Side chains at the interface between a nanobody and the probable cyclase otaY

The nanobody in this study covers a patch of the probable cyclase otaY from Aspergillus carbonarius where a loop runs from the end of a strand into a helix, with a second loop at the edge. The patch mixes aliphatic and aromatic side chains with acidic ones and an arginine. Every complex described here is a computed model, and every binding outcome is a prediction drawn from those models rather than a measurement.

Target sequence: MTTPTPTTLKHHATTILTTLVNDRQTAAIEHLLHPTITLKHNDLPAMSKSELIAFWPEVLAQSPHFRVQIRDVIAEGNKVWVYSRVEGRLGEGVMDDFHMMVFDEEGLVVRSTGVQRVVEGEM

Starting nanobody sequence: EVQLVESGGGLVQPGRSLTLSCAASGSISALDFMGWYRQAPGKQRELVAAISDTKIDYADSVKGRFTISRDNAKNSIYLQMNSLRPEDTALYYCARAVDFFSGFDYWGQGTQVTVSS

A model of the two together, with the target as the first chain:
């Protein structure tokens, strides 16, 4: 029985996000994504692993200042919730980003659900 | 700045058809998702259908009756609504997301569809 610990799953989840956004690549974390992963963001249709890998370079090209800062991470069972601050996604706007990732028994992500909300300017 | 303009709403009898159109003021890229939402009085806005170059998705309540389509040359999407029912009565909104990882950030003003005898 080699079920990953909550600490390991938290590390996988945050590494996926920072590698995609801050390191601007998919290669270093592709092995953490289950082949049948579904990636859902906001109300958009779910995306496959191959679609993520194929389209991510264009997302980055449209968002040259895209950055993520991890704010908090909670794990329970095989699920990890990540709260992060995102910059450079909608021009110069700042967003709160929440991802919930579900892991299999080998520590691969099988489902990721993300939501974002624009942080309105502080008044 | 992207603007979205819906048209094609109206009053129709149950069992009839309508086609909604939405024109966008900018180019629709391969990464864009566009979609139709609807909101009936007293209800939450719900996704009806979404389309990109590679994906089409429908709400279960409209699957088989509604068809979303896209014409990149006209910067437009359409919603063909067949076999309309009174519960399809709602204000229908066109919406746009700029890629797979954005939200629907651009909205039209809505076009009313009323299905009644």

Residues are numbered sequentially along each chain, without an antibody numbering scheme. Each trial makes substitutions in the baseline, the best binder so far, and is compared with it.

Trial 1 makes F33→V/G103→I in the starting design, where F33 in CDR1 rests on target L44 and P45 and G103 in CDR3 grazes target N42. Predicted affinity falls. The model cannot place the variant reliably, so its contacts are unknown. Either the lost ring or the added bulk could be responsible.

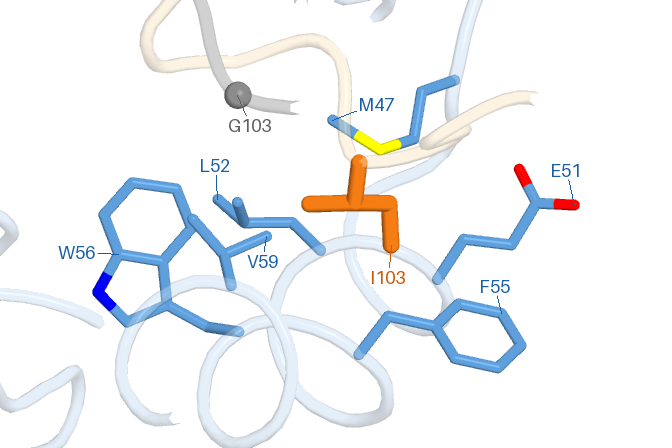
G103→I, with the old binder laid onto the new pose near target M47, F55 and W56; close-ups show the old side chain in gray, the new one in orange and target residues in blue. Throughout, dashed lines are the polar contacts of just the one model drawn; the description keeps to bonds found in a majority of the models.

Trial 2 tests L31→Y/F100→V. Binder L31 lies against F55 and E58 of the target helix, and binder F100 against target M47 and F55. The calculation disfavors the pair and finds no dependable binding geometry. Both substitutions reshape the surface that meets target F55, which may spoil the fit.

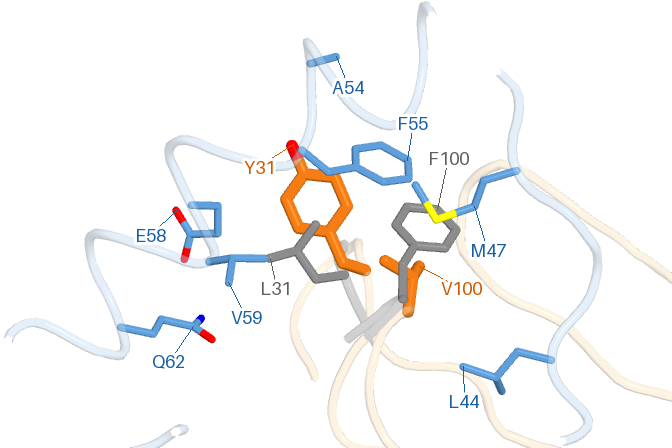
L31→Y/F100→V beside target M47, F55, E58 and V59.

Trial 3 is K55→G/F100→P. In CDR2, K55 touches target P45, hydrogen-bonds to the backbone of target A46 and forms a salt bridge with target E51, while binder F100 meets target M47 and F55. The change is predicted to weaken binding, and the pose is uncertain. Glycine cannot supply the lysine's polar interactions, a plausible cost, though the proline's share is not separated.

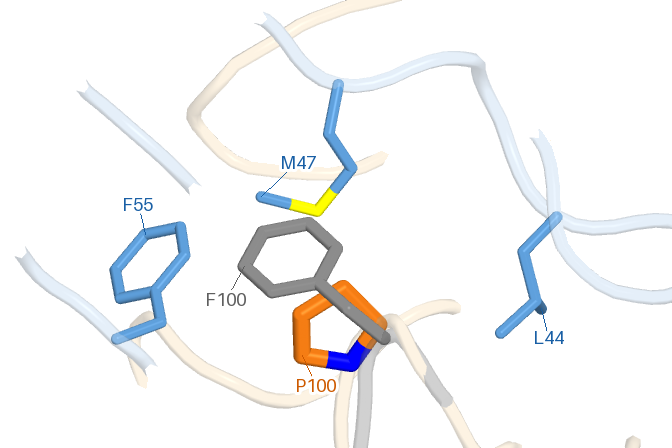
F100→P with target L44, M47 and F55.

In trial 4, F101→G/F104→P replaces two CDR3 rings. F101 sits among target M47, L52, W56 and V59, its backbone hydrogen-bonded to target H41, and F104 covers target D43 and L44. Predicted affinity falls, with no reliable complex to inspect. Emptying a hydrophobic site and changing the loop's backbone freedom could both contribute.

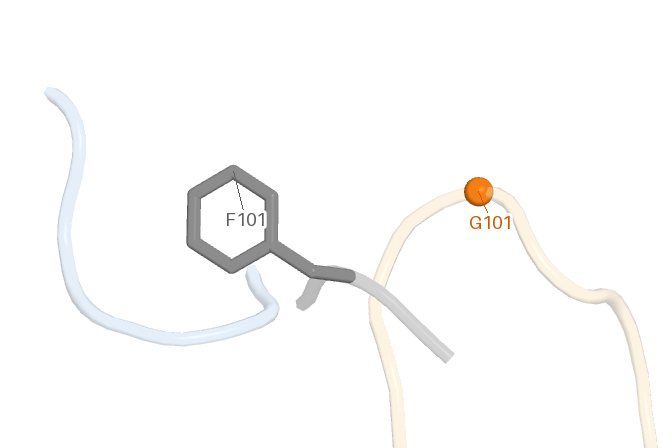
F101→G, with the old binder laid onto the new pose and no target residue close enough to draw.

Trial 5 introduces T54→H/F104→I. Binder T54 only brushes target E51, whereas F104 leans on target D43 and L44. This variant is disfavored by the calculation. Its placement is too uncertain for contacts to explain why, and the starting design remains the baseline.

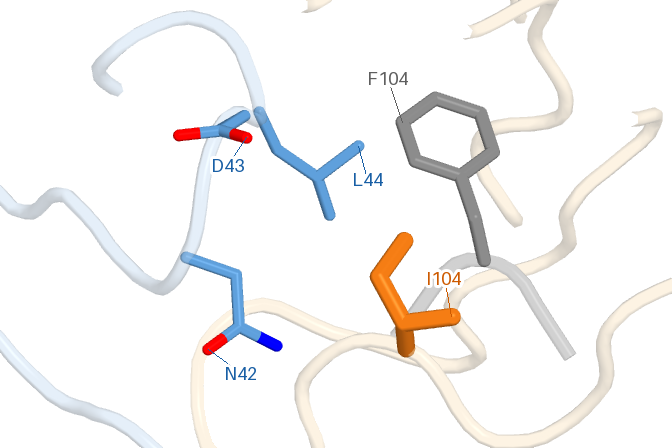
F104→I next to target N42, D43 and L44.

Trial 6 combines D53→R/F100→P. Binder D53 has no consistent partner on the target, and F100 contacts target M47 and F55. Predicted affinity rises, and both substitutions are carried forward. The new R53 lies against target F55, and P100 keeps the partners of the ring it replaces. Exchanging a negative charge for a positive one may suit this acidic helix, and proline may steady CDR3. Since the same proline appeared in trial 3, suspicion there shifts toward the loss of binder K55.

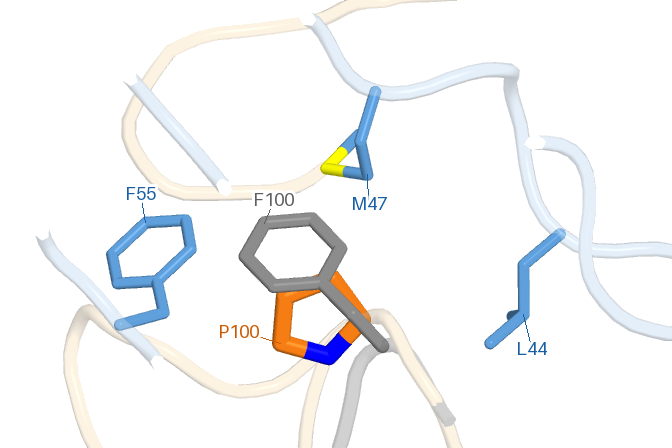
F100→P among target L44, M47 and F55.

Trial 7 applies F33→V/F104→V. In this baseline both rings touch target L44, and F33 also reaches target P45. The pair is predicted to strengthen binding greatly and joins the baseline. The valines themselves do little, as V33 has no steady contact and V104 just grazes target D43 and L44. Elsewhere, however, binder L31 gains target V59, framework L47 gains target P45, and binder K55 settles against target E51. Smaller side chains may let the surrounding surface seat more closely. F33→V was also part of trial 1, so its value cannot be judged apart from the accompanying changes.

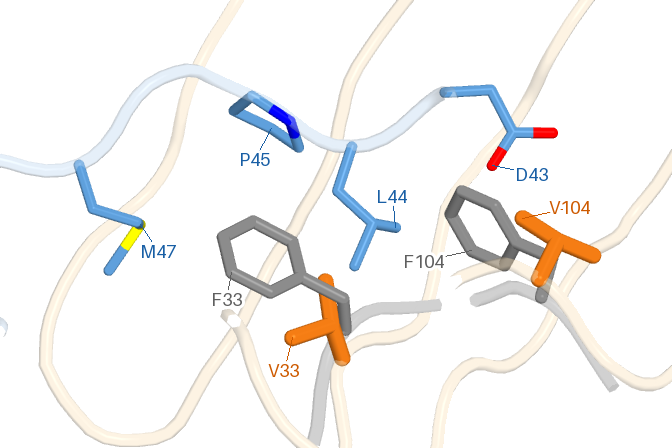
F33→V/F104→V with target D43, L44, P45 and M47.

Trial 8 makes V98→P/V104→F. Binder V98 touches target L90, while V104 has only its light contact with target D43 and L44. Predicted affinity falls. P98 keeps target L90 and the restored ring covers target D43 and L44, but framework Y37 and L47 lose their packing against target D43 and P45, respectively. The ring may hold the framework away from the target loop, although the proline could also be at fault.

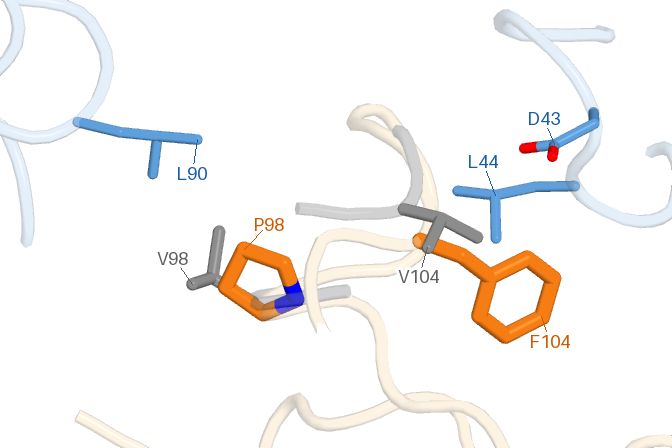
V98→P/V104→F alongside target D43, L44 and L90.

Trial 9 is the single substitution T54→V, at a threonine that now rests on target F55. It is favored by the calculation and enters the baseline. V54 contacts target M47, E51 and F55. Binder F101 gains target V59, while binder R53, P100 and F101 give up packing against target F55. Valine has nearly the shape of threonine, with a methyl in place of the hydroxyl, so it probably makes a better neighbor for the target's methionine and phenylalanine.

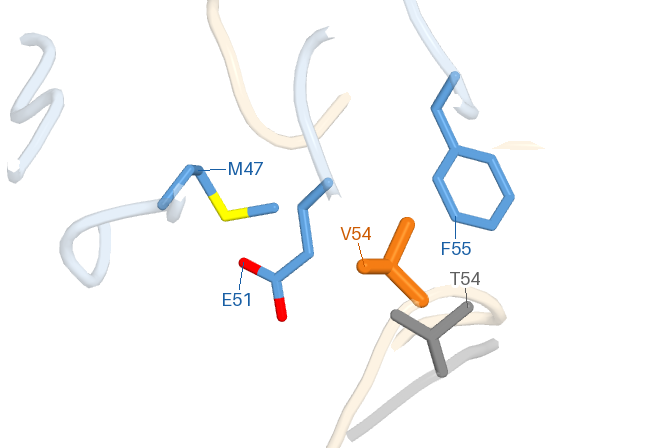
T54→V with target M47, E51 and F55.

Trial 10 tests G103→Y/V104→R. G103 skims target N42, D43 and L44, and V104 now both touches target D43 and makes a backbone hydrogen bond to it. Predicted affinity falls sharply, and the model settles on no trustworthy pose. Two large side chains may be more than this close approach to the target loop can accommodate.

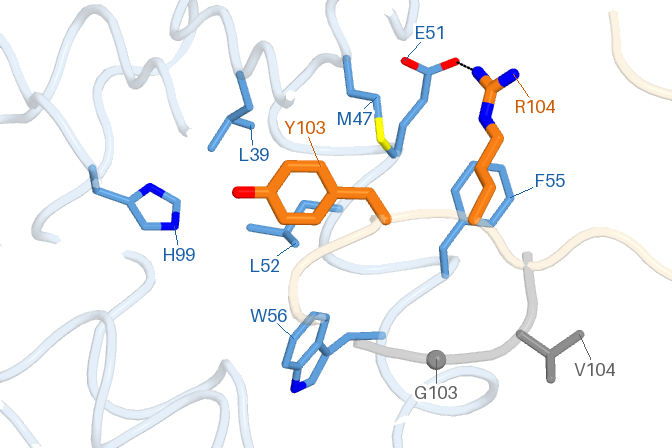
G103→Y/V104→R, with the old binder laid onto the new pose near target M47, E51, L52, F55 and W56.

Trial 11 pairs V54→G/V104→I. Binder V54 spans target M47, E51 and F55, and V104 holds target D43. The calculation disfavors the variant. G54 has no steady contact, and I104 shifts to target L44. Binder K55 loses its salt bridge, and the framework loses packing against target D43 and P45. Binder R53 and P100 return to target F55 and binder S29 hydrogen-bonds to target Q62, but these gains apparently do not compensate.

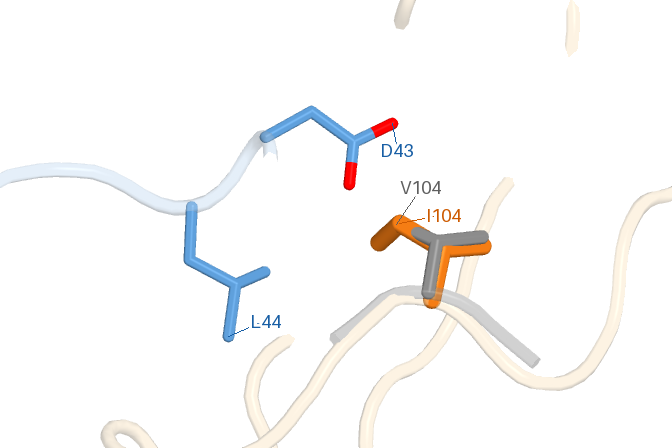
V104→I beside target D43 and L44.

Trial 12 makes G103→A alone, where the glycine lightly touches target N42, D43 and L44. Predicted affinity is about the same, and the baseline keeps glycine. A103 rests on target N42, while binder V104 loses both its hydrogen bond and its packing with target D43. The gain and the loss may roughly cancel.

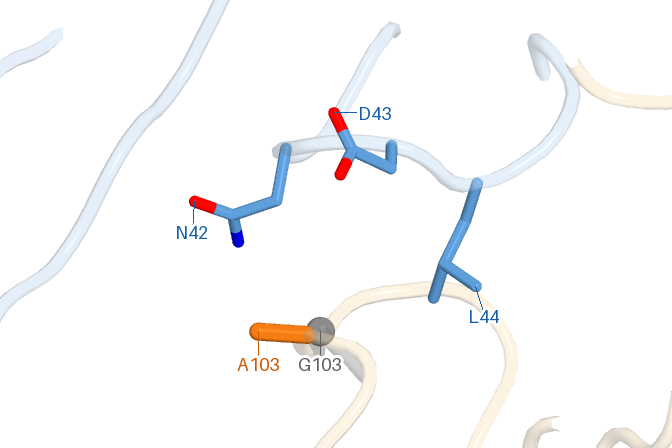
G103→A with target N42, D43 and L44.

Trial 13 tries G103→A/V104→I, changing that same glycine and the valine that holds target D43. The calculation shows no clear preference, so the baseline stands. A103 meets target N42, I104 meets target L44, and binder L31 gains packing and a backbone hydrogen bond with target Q62. Isoleucine thus appears tolerable at binder position 104, at least beside alanine, which points to V54→G as the likelier cost in trial 11.

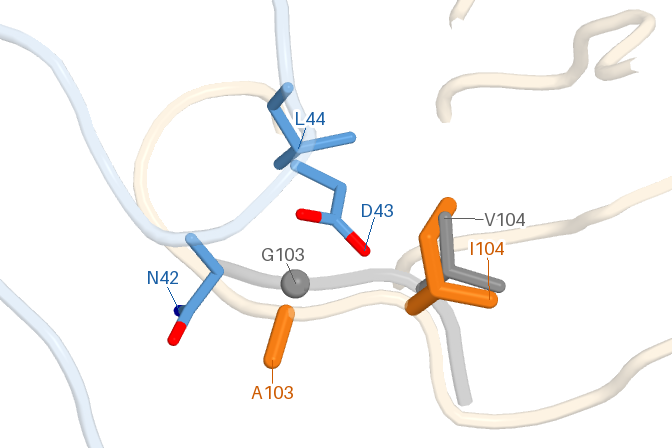
G103→A/V104→I near target N42, D43 and L44.

Trial 14 reverses a charge with D57→K, at a CDR2 residue that lies against target P45. The substitution is predicted to weaken binding greatly, and no reliable pose emerges. The aspartate's modest contact does not explain so large an effect. It may help organize CDR2, or a lysine here may be repelled by the nearby binder K55.

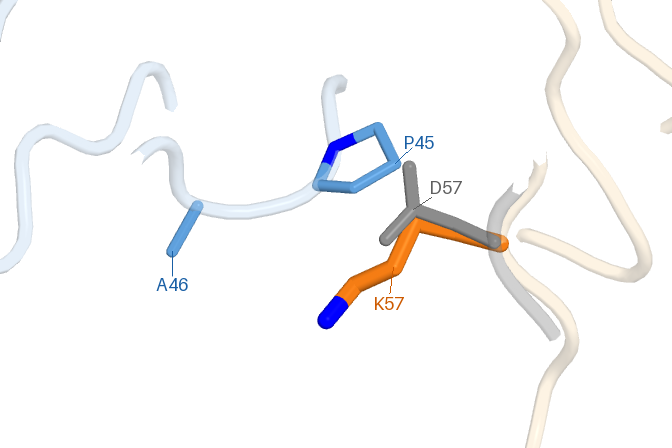
D57→K next to target P45 and A46.

Trial 15 introduces V33→Y/K55→R. V33 brushes target L44, while K55 bonds to the backbone of target A46, lies along target M47 and E51, and pairs with the glutamate's charge. Predicted affinity falls. R55 preserves the polar interactions but not the contact with target M47, and Y33 covers target L44 and P45. Despite new backbone hydrogen bonds from CDR1 to target Q62, binder L31, Y37 and A50 lose packing against target V59, D43 and P45, respectively. As in trial 8, a ring facing the target loop may gain contacts at its neighbors' expense, though the arginine could contribute too.

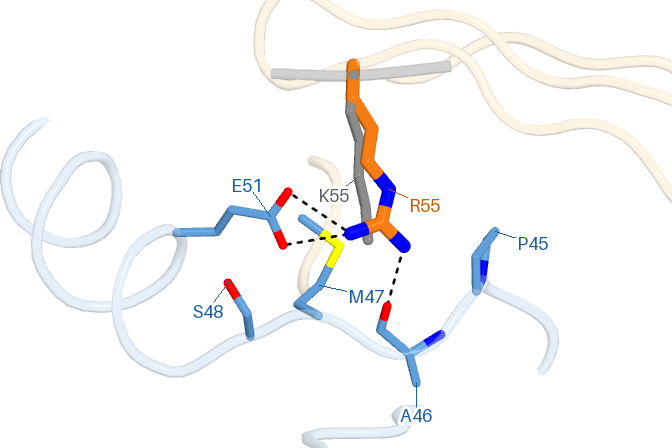
K55→R with target P45, A46, M47 and E51.

Trial 16 is V54→G/G103→I, at the valine touching target M47, E51 and F55 and the glycine skimming target N42, D43 and L44. The pair is disfavored by the calculation. I103 reaches target N42, but G54 has no steady partner, binder V104 releases target D43 and binder F101 loses target V59. Binder S29, R53 and P100 make the same gains as in trial 11, again suggesting that these are a poor replacement for V54.

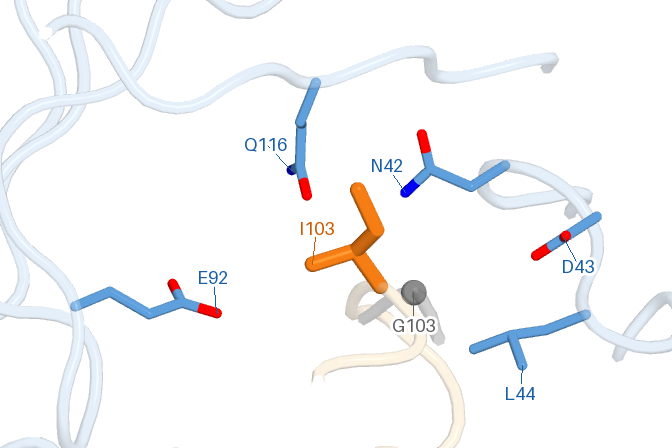
G103→I with target N42, D43, L44, E92 and Q116.

Trial 17 makes A30→N/R53→Y. Binder A30 is at the fringe of target E58 and Q62, and R53 now forms a salt bridge with target E58. Predicted affinity falls steeply. Neither new residue finds a steady contact, and binder V54 loses target M47 and E51, although binder P100 and F101 regain target F55. The salt bridge may help hold CDR2 against the helix, but its removal is not tested alone.

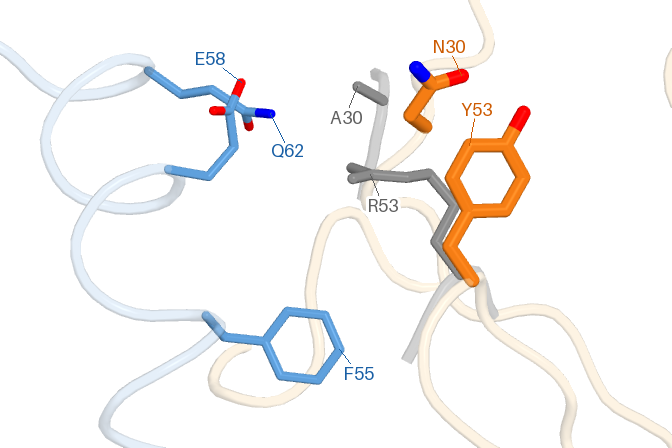
A30→N/R53→Y near target F55, E58 and Q62.

Trial 18 tests L31→Y/D57→M. L31 lies across target F55, E58 and V59, and D57 touches target P45. The calculation strongly disfavors the pair. Y31 keeps target F55 and E58 but not V59, and M57 still meets target P45. Some contacts form elsewhere, but binder R53 loses its salt bridge, V54 loses target M47, and Y37 loses packing against target D43. Both positions have featured in disfavored variants, in trials 2 and 14, so the larger ring, the missing acid or both may be responsible.

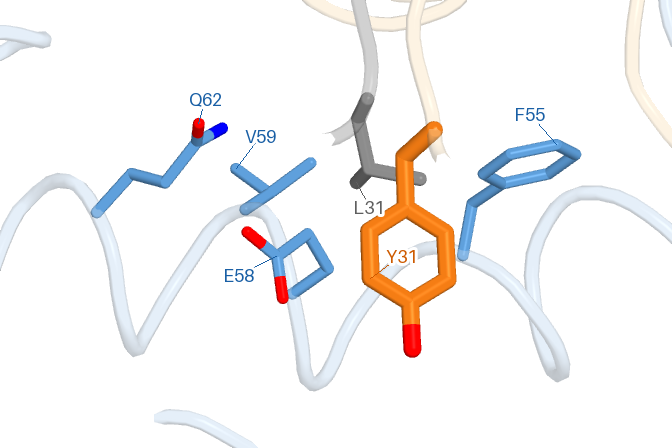
L31→Y beside target F55, E58, V59 and Q62.

Trial 19 makes F101→K. The ring sits among target M47, L52, W56 and V59, and its backbone now hydrogen-bonds to target R89. This substitution is predicted to weaken binding greatly, leaving no dependable pose. A charged, flexible lysine is probably ill suited to so hydrophobic a site, consistent with trial 4, which also removed this ring.

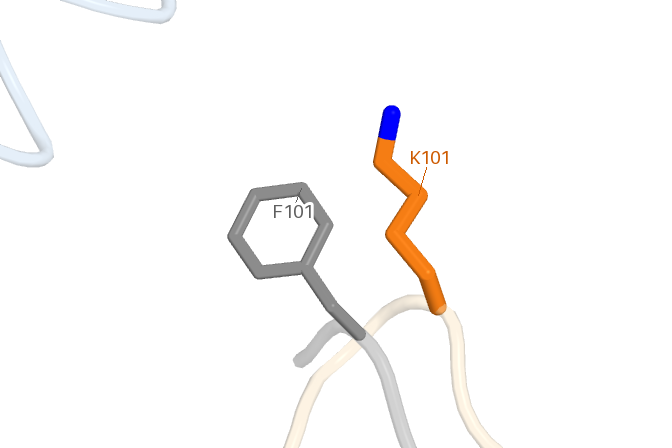
F101→K, with the old binder laid onto the new pose and no target residue near enough to show.

The best design overall is the baseline from trial 9, which carries F33→V/D53→R/T54→V/F100→P/F104→V. Its predicted affinity is far higher than that of the starting design, and its interface is modeled with confidence.

Final nanobody sequence: EVQLVESGGGLVQPGRSLTLSCAASGSISALDVMGWYRQAPGKQRELVAAISRVKIDYADSVKGRFTISRDNAKNSIYLQMNSLRPEDTALYYCARAVDPFSGVDYWGQGTQVTVSS

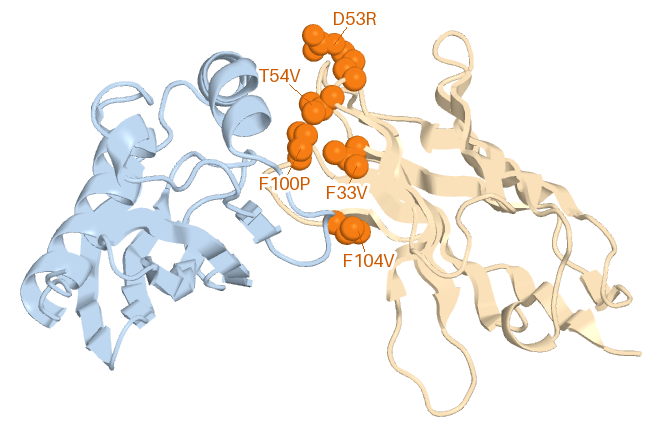
The whole final complex, with the target in pale blue, the binder in pale orange and the side chains that differ from the start as orange spheres.

Against this target, the predictions favor a hydrophobic center with charged partners around it. Binder F101 supplies a ring to the site formed by target M47, L52, W56 and V59. At binder position 54, a compact nonpolar valine suits target M47 and F55, while binder L31 and P100 extend the nonpolar surface. Around them, binder R53, K55 and D99 form salt bridges with target E58, E51 and R89, respectively, though none is tested alone. Aspartate is preferred at binder position 57 for reasons the contacts leave open.

Along the target loop from N42 to P45, the predictions favor modest side chains: valine at binder position 33, glycine or alanine at 103, and valine at 104, or isoleucine beside A103. These appear to leave room for binder Y37, L47 and A50 to reach the loop. The changes to avoid most clearly are lysine at binder position 57 or 101. Paired substitutions also argue against glycine at binder position 54 or 55, tyrosine at 31 or 53, and large side chains at 33, 103 or 104, where a residue's own new contacts can come with losses elsewhere in the interface.